Side-chain replacements in a minibinder against a DmmA-like C-terminal domain

A surface that mixes charged side chains, histidines and a few nonpolar groups, many of them on loops, poses a problem of balance: a binder must cover it while compensating the polar groups that it removes from water. The target here, which presents such a site, is the dimethylamine monooxygenase subunit DmmA-like C-terminal domain-containing protein from Actinomycetes, possibly one domain of it. All structures and binding effects described are computed predictions, not experimental measurements.

Target sequence: MTTVEIAETAATEVRLGLPHWPAVPEPVDPSAATVLVLALGGHPRTAEVAGAWVREAEGRVPTRLVVADDLVTGHDDVAAALDAVRVGVRIMVVGPQHDVLLTLARCRAHGASGAELRAFVVDAVGPTDLPVYCAHCRATHRLHGEPGGTAVCPGCTRLLEIHPHHSAVRGSFLASDTGAEPDTGAEPGEQAAA

Starting minibinder, 85 residues: SKRVQFEFILYMLERLSSGEISPEKAKLILEAVVEDAREEGISDEMIKVLVVSALVHLGDTSIVPKLVKIMSDLGLDIREKIPFQ

Structure prediction before any mutation:
Amino acid sequence: MTTVEIAETAATEVRLGLPHWPAVPEPVDPSAATVLVLALGGHPRTAEVAGAWVREAEGRVPTRLVVADDLVTGHDDVAAALDAVRVGVRIMVVGPQHDVLLTLARCRAHGASGAELRAFVVDAVGPTDLPVYCAHCRATHRLHGEPGGTAVCPGCTRLLEIHPHHSAVRGSFLASDTGAEPDTGAEPGEQAAA
Amino acid sequence: SKRVQFEFILYMLERLSSGEISPEKAKLILEAVVEDAREEGISDEMIKVLVVSALVHLGDTSIVPKLVKIMSDLGLDIREKIPFQ
Repeated sequence: MTTVEIAETAATEVRLGLPHWPAVPEPVDPSAATVLVLALGGHPRTAEVAGAWVREAEGRVPTRLVVADDLVTGHDDVAAALDAVRVGVRIMVVGPQHDVLLTLARCRAHGASGAELRAFVVDAVGPTDLPVYCAHCRATHRLHGEPGGTAVCPGCTRLLEIHPHHSAVRGSFLASDTGAEPDTGAEPGEQAAA
Repeated sequence: SKRVQFEFILYMLERLSSGEISPEKAKLILEAVVEDAREEGISDEMIKVLVVSALVHLGDTSIVPKLVKIMSDLGLDIREKIPFQ
């Protein structure tokens, strides 16, 4: 990717509001009244970052750490921690991009504001596992790829295009099957209009 | 957010206008966008405003019949909001 292509891609990603991540973990906000650290998955960098945040925050404010090796088995622990948060919390989320995106959506669904949320993604460089909503299956899958790329849907076996659209509510990127028909309007089972 | 939804709708209408995606594909994508916007609490009236605003911004009147049909199939009548019909 050339310098011009990089600049054009970045401008498009900003225009479309796609997720982007800091290159290094942010420090714990000194104004936080409490800190909740959510450590997701088993990546060694997750444990390192989460541990550093806990060490920074403990001794200054009430601090809780929740470790969730996967989002299914950790669901109830995360839910309990989110139910306990109060005004003035900073919720600091670290893990692979897939888990972070879905967990940020959960935090927002519990009423967390953007000002209360911080994240660090341990696998932010290159294609990664993403939460992807298949428009055909109407379900979210964990797929390896990137916006603008393709992946095979495990639910319906279609080759999907991952669109440059992320839903903050679902926590997922939108995908639909690859391909386009000419603008003649012809398609199976539907009369062309225009 | 409304801004994010507007920008993606415009992005998709550009692809529909260029012929890169078919009306059938555009309908499937817009269905998912409409569902997402509703879950964000955006009213159906505001969704219609966002779609028409993107259409006006794009300025390609040739896709209007396709877009009207797509939105009608999704239960959203945009005809009265289109300023050049």

Each variant is made from, and compared with, the best design so far, called the template. Replacements always refer to the binder.

Here E7G lowers predicted binding. In the template, Glu7 of binder helix 1 lies against target Arg15 and forms a salt bridge with it. Glycine only grazes target Leu16, and binder Arg3 also loses its hydrogen bond to the backbone of target Arg15. These losses together may explain the result in this template, which is retained.

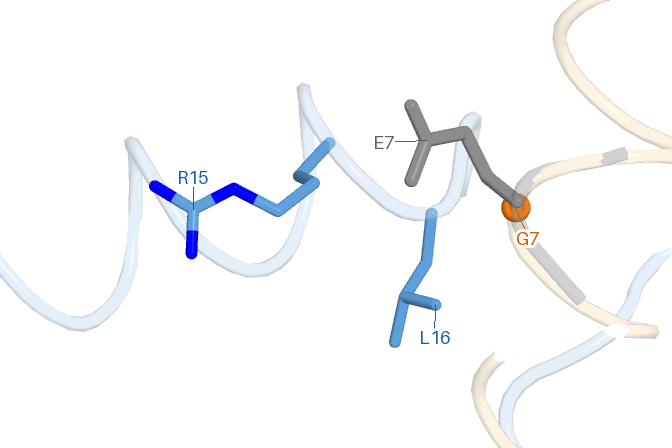
E7G near target Arg15 and Leu16, with the old side chain in gray, the new residue in orange and target residues in blue. Dashes in these pictures mark polar contacts in a single prediction; only those that persist from model to model count as bonds in the text.

Modelling of I29Q+D36T against the target places it below the template. In binder helix 2, Gln29 meets target His163 as isoleucine does, but Thr36 lacks the aspartate's hydrogen bond to target Ser167. The binder shifts, gaining polar contacts elsewhere while losing others, and its Phe8 leaves target Leu174. Neither replacement can be blamed alone.

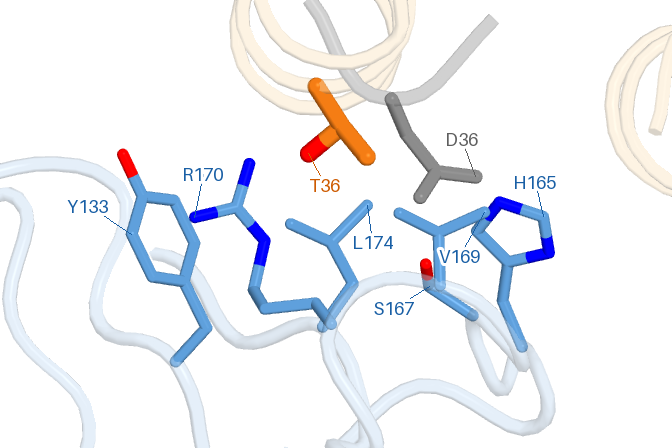
D36T with target Tyr133, Ser167, Arg170 and Leu174.

E39D is predicted to leave affinity for the target about as it is. Binder Glu39 only brushes target Val169 and Arg170, while the shorter aspartate keeps the charge and rests against Val169, to no evident advantage.

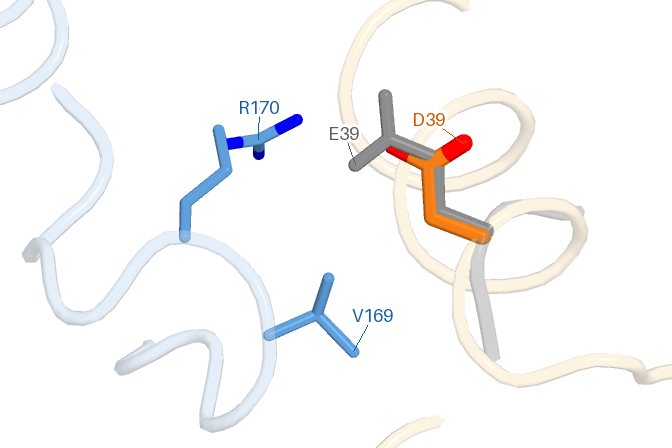
E39D beside target Val169 and Arg170.

F8Y is a probable impairment in the model. Binder Phe8 sits among target His163, Pro164, His165 and Leu174. Tyrosine adds a hydrogen bond to His163 but loses contact with Pro164, suggesting that the bond does not repay the cost of accommodating a hydroxyl group.

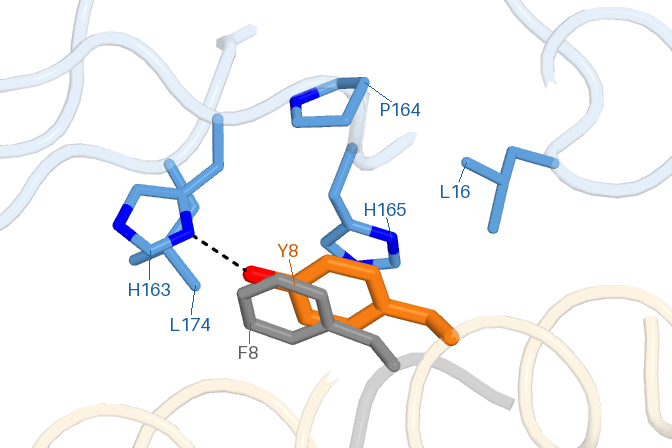
F8Y among target His163, Pro164, His165 and Leu174.

Here E24Q keeps predicted binding steady. Binder Glu24 has no stable partner on the target, and glutamine merely skims target Glu181, so the charge at this peripheral position appears to matter little.

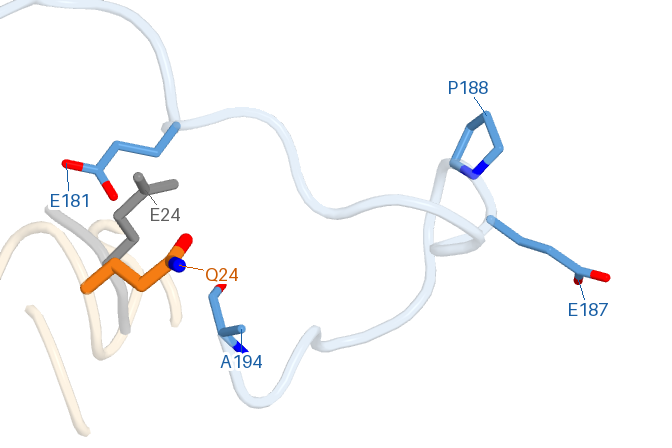
E24Q with target Glu181, Glu187 and Pro188.

The calculation places K69M level with the template. The position lies in binder helix 4, where neither lysine nor methionine makes lasting contact with the target.

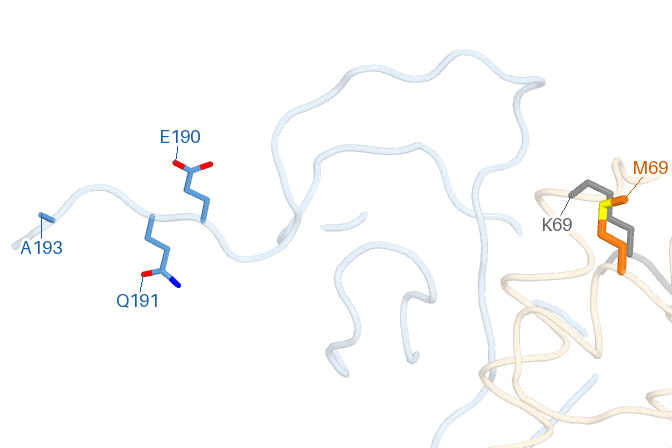
K69M with target Glu190, Gln191 and Ala193.

I21M leaves the expected affinity essentially unchanged. It exchanges one nonpolar side chain for another in a binder loop, and neither engages the target consistently. The starting design remains the template.

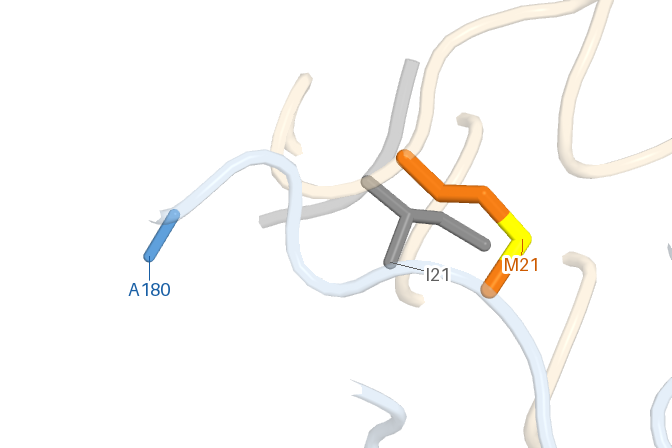
I21M with target Ala180.

R15K+I29V is predicted to be a large improvement. Binder Lys15 preserves the arginine's salt bridge to target Glu161, and binder Val29 preserves the contact with target His163. The gains appear further along helix 2. Binder Ala32 now touches target Tyr133 and accepts a backbone hydrogen bond from target Arg170, while binder Asp36 gains a salt bridge to Arg170 and loses its packing against target Ser167. Smaller side chains may let the helix seat more favorably, although their separate contributions are unknown. Both replacements enter the template.

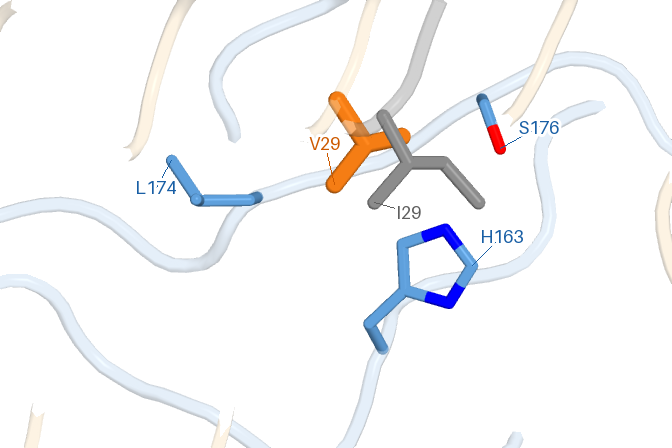
I29V with target His163, Leu174 and Ser176.

Here K25Y+D36F sharply lowers predicted binding. Binder Tyr25 trades the lysine's contact with target Asp177 for hydrogen bonds to target His163 and Ser176. Binder Phe36 covers a broad patch, including target Tyr133 and Leu174, but cannot reproduce the aspartate's bonds to target Ser167 and Arg170. The binder moves, and its Ala32 loses the contacts just gained. Together, the two rings probably displace a well-matched polar arrangement.

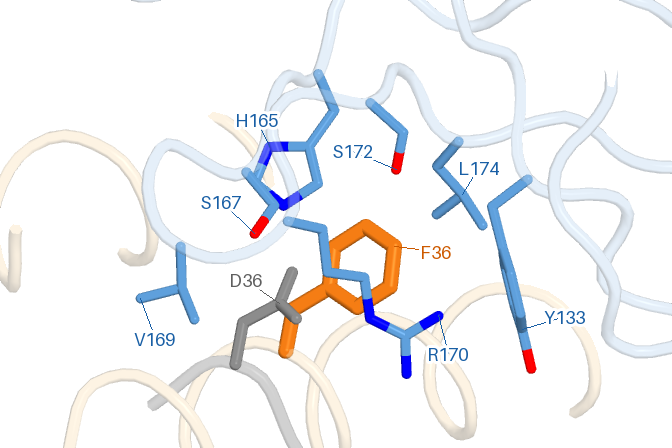
D36F with target Tyr133, His165, Ser167, Arg170 and Leu174.

Modelling places E7L+F8L far below the template. The pair removes both the acid that pairs with target Arg15 and the ring that lies against target His163, His165 and Leu174. No reliable binding geometry emerges, so the leucines' contacts cannot be described or their effects separated.

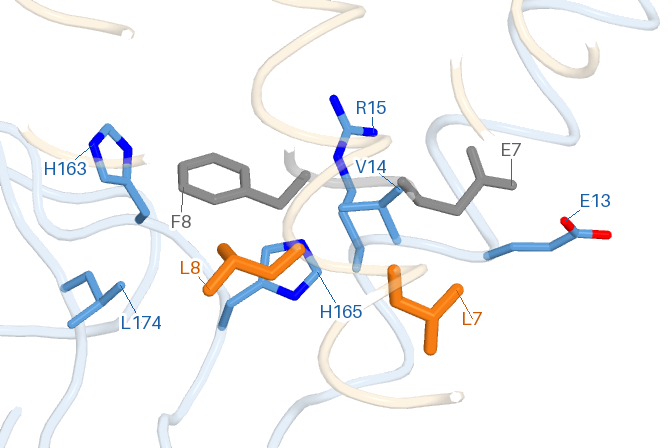
E7L+F8L with target Arg15, His163, His165 and Leu174.

E7G, made on the present template, improves predicted affinity and is carried forward. Binder Glu7 again gives up its salt bridge to target Arg15, and glycine lies only at the fringe of target Arg15 and Leu16. This time no contact is lost elsewhere, but the contacts do not explain the gain. The two backgrounds differ only by R15K+I29V, which shows that other replacements can reverse the computed effect of a change.

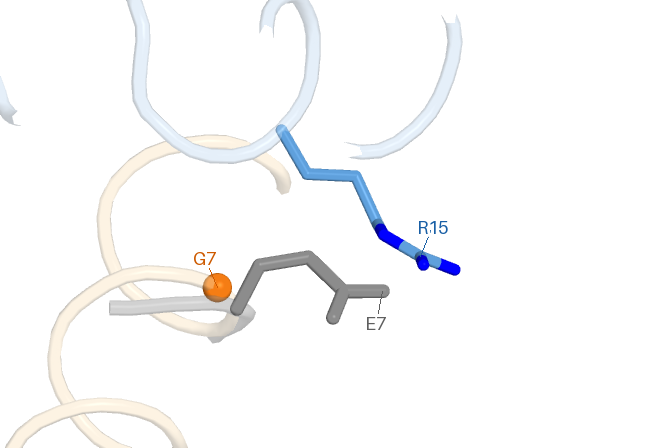
E7G beside target Arg15.

L28D+V33F is a probable impairment of modelled binding. Binder Asp28 keeps the leucine's contact with target His136, adds a hydrogen bond to it and reaches target Ala135. Binder position 33 hardly meets the target as either valine or phenylalanine. Elsewhere, binder Tyr11 and Lys25 gain contacts, while binder Asp36 leaves target Val169. Desolvating a carboxylate or housing a bulky ring may outweigh the additions, but the contacts alone give no clear cause.

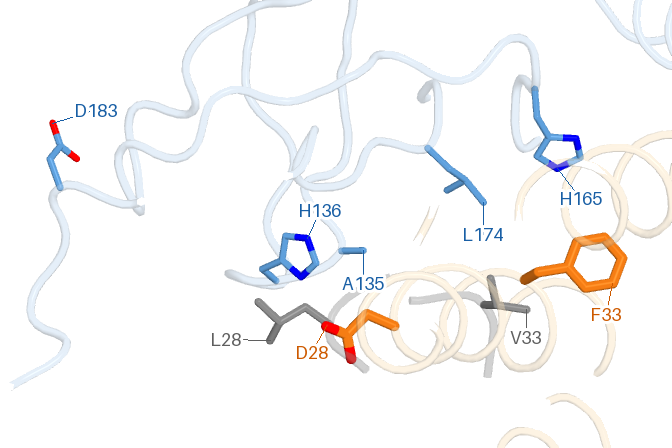
L28D+V33F with target Ala135, His136, His165 and Leu174.

Here F8E lowers computed binding. In this template, binder Phe8 touches target Leu16, His163, His165 and Leu174. Glutamate hydrogen-bonds to His163 and retains His165 and Leu174 but loses Leu16. The binder repositions, making new contacts near the target's N terminus as its Val4 leaves target Gly17. As with tyrosine, a bond to His163 seems a poor substitute for the fit of a nonpolar ring.

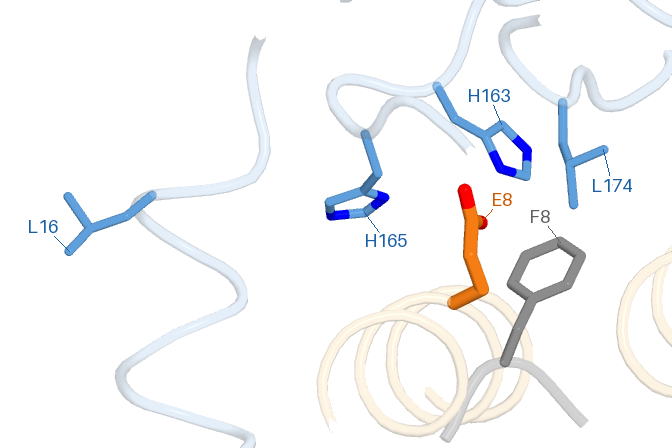
F8E among target Leu16, His163, His165 and Leu174.

The prediction for K15Y falls far below that for the template. Tyrosine cannot supply the salt bridge from binder Lys15 to target Glu161, and the variant cannot be placed on the target with confidence. Since arginine and lysine both form this bridge, positive charge is probably what the position needs.

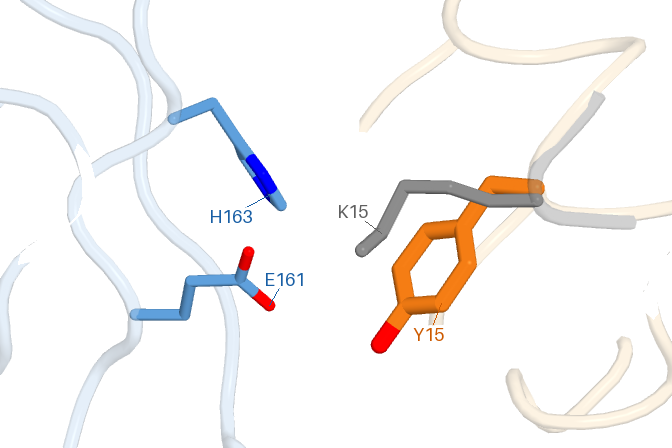
K15Y laid onto the template's pose, with target Glu161 and His163.

E35S+E40K greatly weakens predicted affinity. In the template, binder Glu35 bridges target Arg138 and Arg170, and binder Glu40 rests on target Val169. The variant has no dependable bound arrangement. Removing two acids and adding a base near these arginines plausibly spoils the charge match, though neither replacement is tested alone.

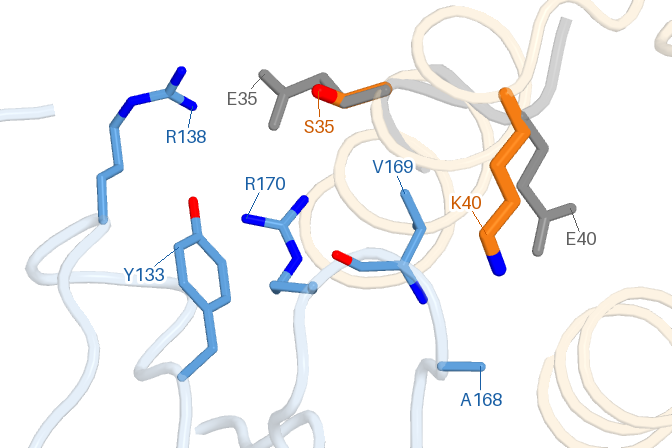
E35S+E40K laid onto the template's pose, with target Arg138, Val169 and Arg170.

Y11H is predicted to be a severe impairment. Binder Tyr11 spans target Leu16, His163 and Pro164, whereas histidine reaches only Pro164. The binder shifts and, despite new contacts through its Arg3 and Met12, its Phe8 leaves target Leu16 and its Ala32 loses the hydrogen bond to target Arg170. The larger ring may therefore help hold both helices in register.

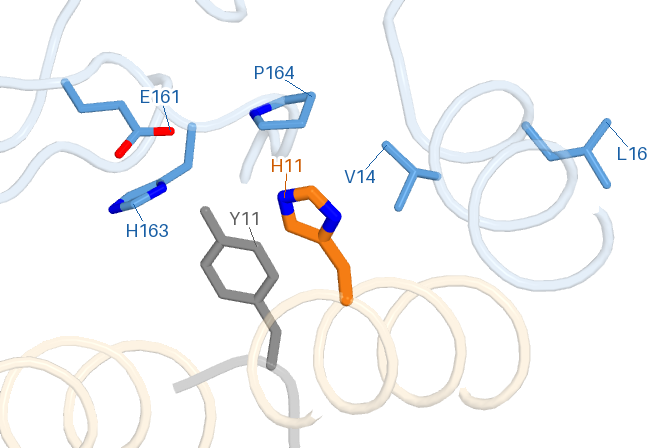
Y11H with target Leu16, His163 and Pro164.

Here V4W+K25L lowers predicted binding by a wide margin. Binder Trp4 lies against target His165, whereas valine meets target Gly17. Binder Leu25 still touches target Asp177 but lacks the lysine's salt bridge to it and its hydrogen bond to the backbone of target Gly179. Binder Tyr11 and Asp36 also lose some packing. The added bulk, the missing amine or both could be responsible.

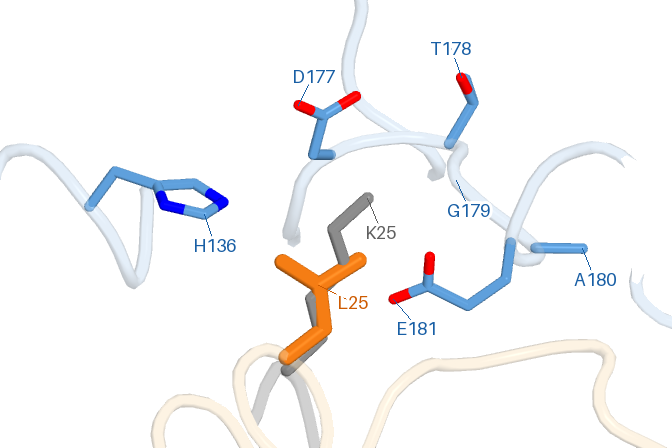
K25L with target His136, Asp177 and Gly179.

Modelling of F8R places it far below the template. Of the phenylalanine's target partners, Leu16, His163, His165 and Leu174, arginine keeps only His165. The binder moves, bringing its Arg3 onto target Glu13 and taking its Val4 off target Gly17. A flexible, charged side chain appears ill suited to this partly nonpolar patch.

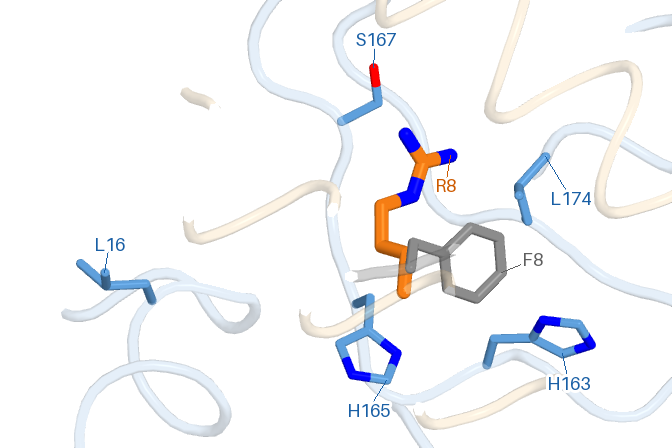
F8R among target Leu16, His163, His165 and Leu174.

The best design overall carries E7G+R15K+I29V. Its predicted binding is far better than that of the start, and its interface is modelled with confidence.

Its sequence is: SKRVQFGFILYMLEKLSSGEISPEKAKLVLEAVVEDAREEGISDEMIKVLVVSALVHLGDTSIVPKLVKIMSDLGLDIREKIPFQ

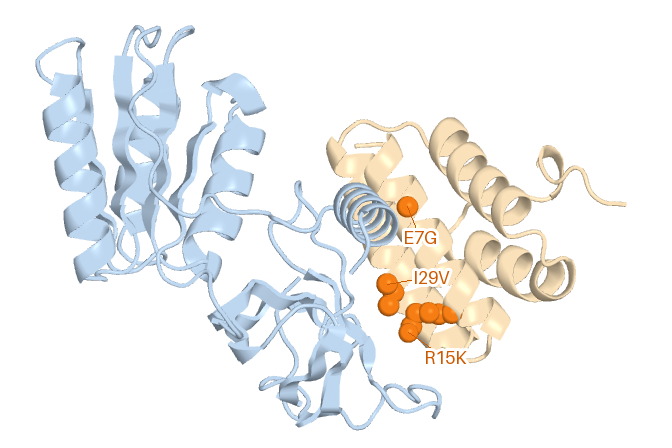
The final complex, with the target in pale blue, the binder in pale orange and side chains that differ from the start as orange spheres.

The predictions favor a binder that presents aromatic rings and complementary charges from two helices. On helix 1, they favor Phe8 against target Leu16, His163, His165 and Leu174, Tyr11 across target Leu16, His163 and Pro164, and a positive side chain at position 15 facing target Glu161. Binder Lys15 and Val29 are preferred as a pair, and Gly7 is favored only in the background that contains them.

On helix 2, the favored model has the small Ala32 against target Tyr133 and Leu174, Leu28 on target His136, and Lys25 paired with target Asp177. Binder Glu31, Glu35 and Asp36 supply acids for target Arg138 and Arg170. Support for these positions comes from contacts and paired replacements, so it is less direct. The replacements tried at binder positions 21, 24, 39 and 69 make little difference. The predictions disfavor a hydroxyl or a charge at position 8, histidine at 11, tyrosine at 15, and combinations that remove the charges at 25, 35 or 36, even when new contacts appear in exchange.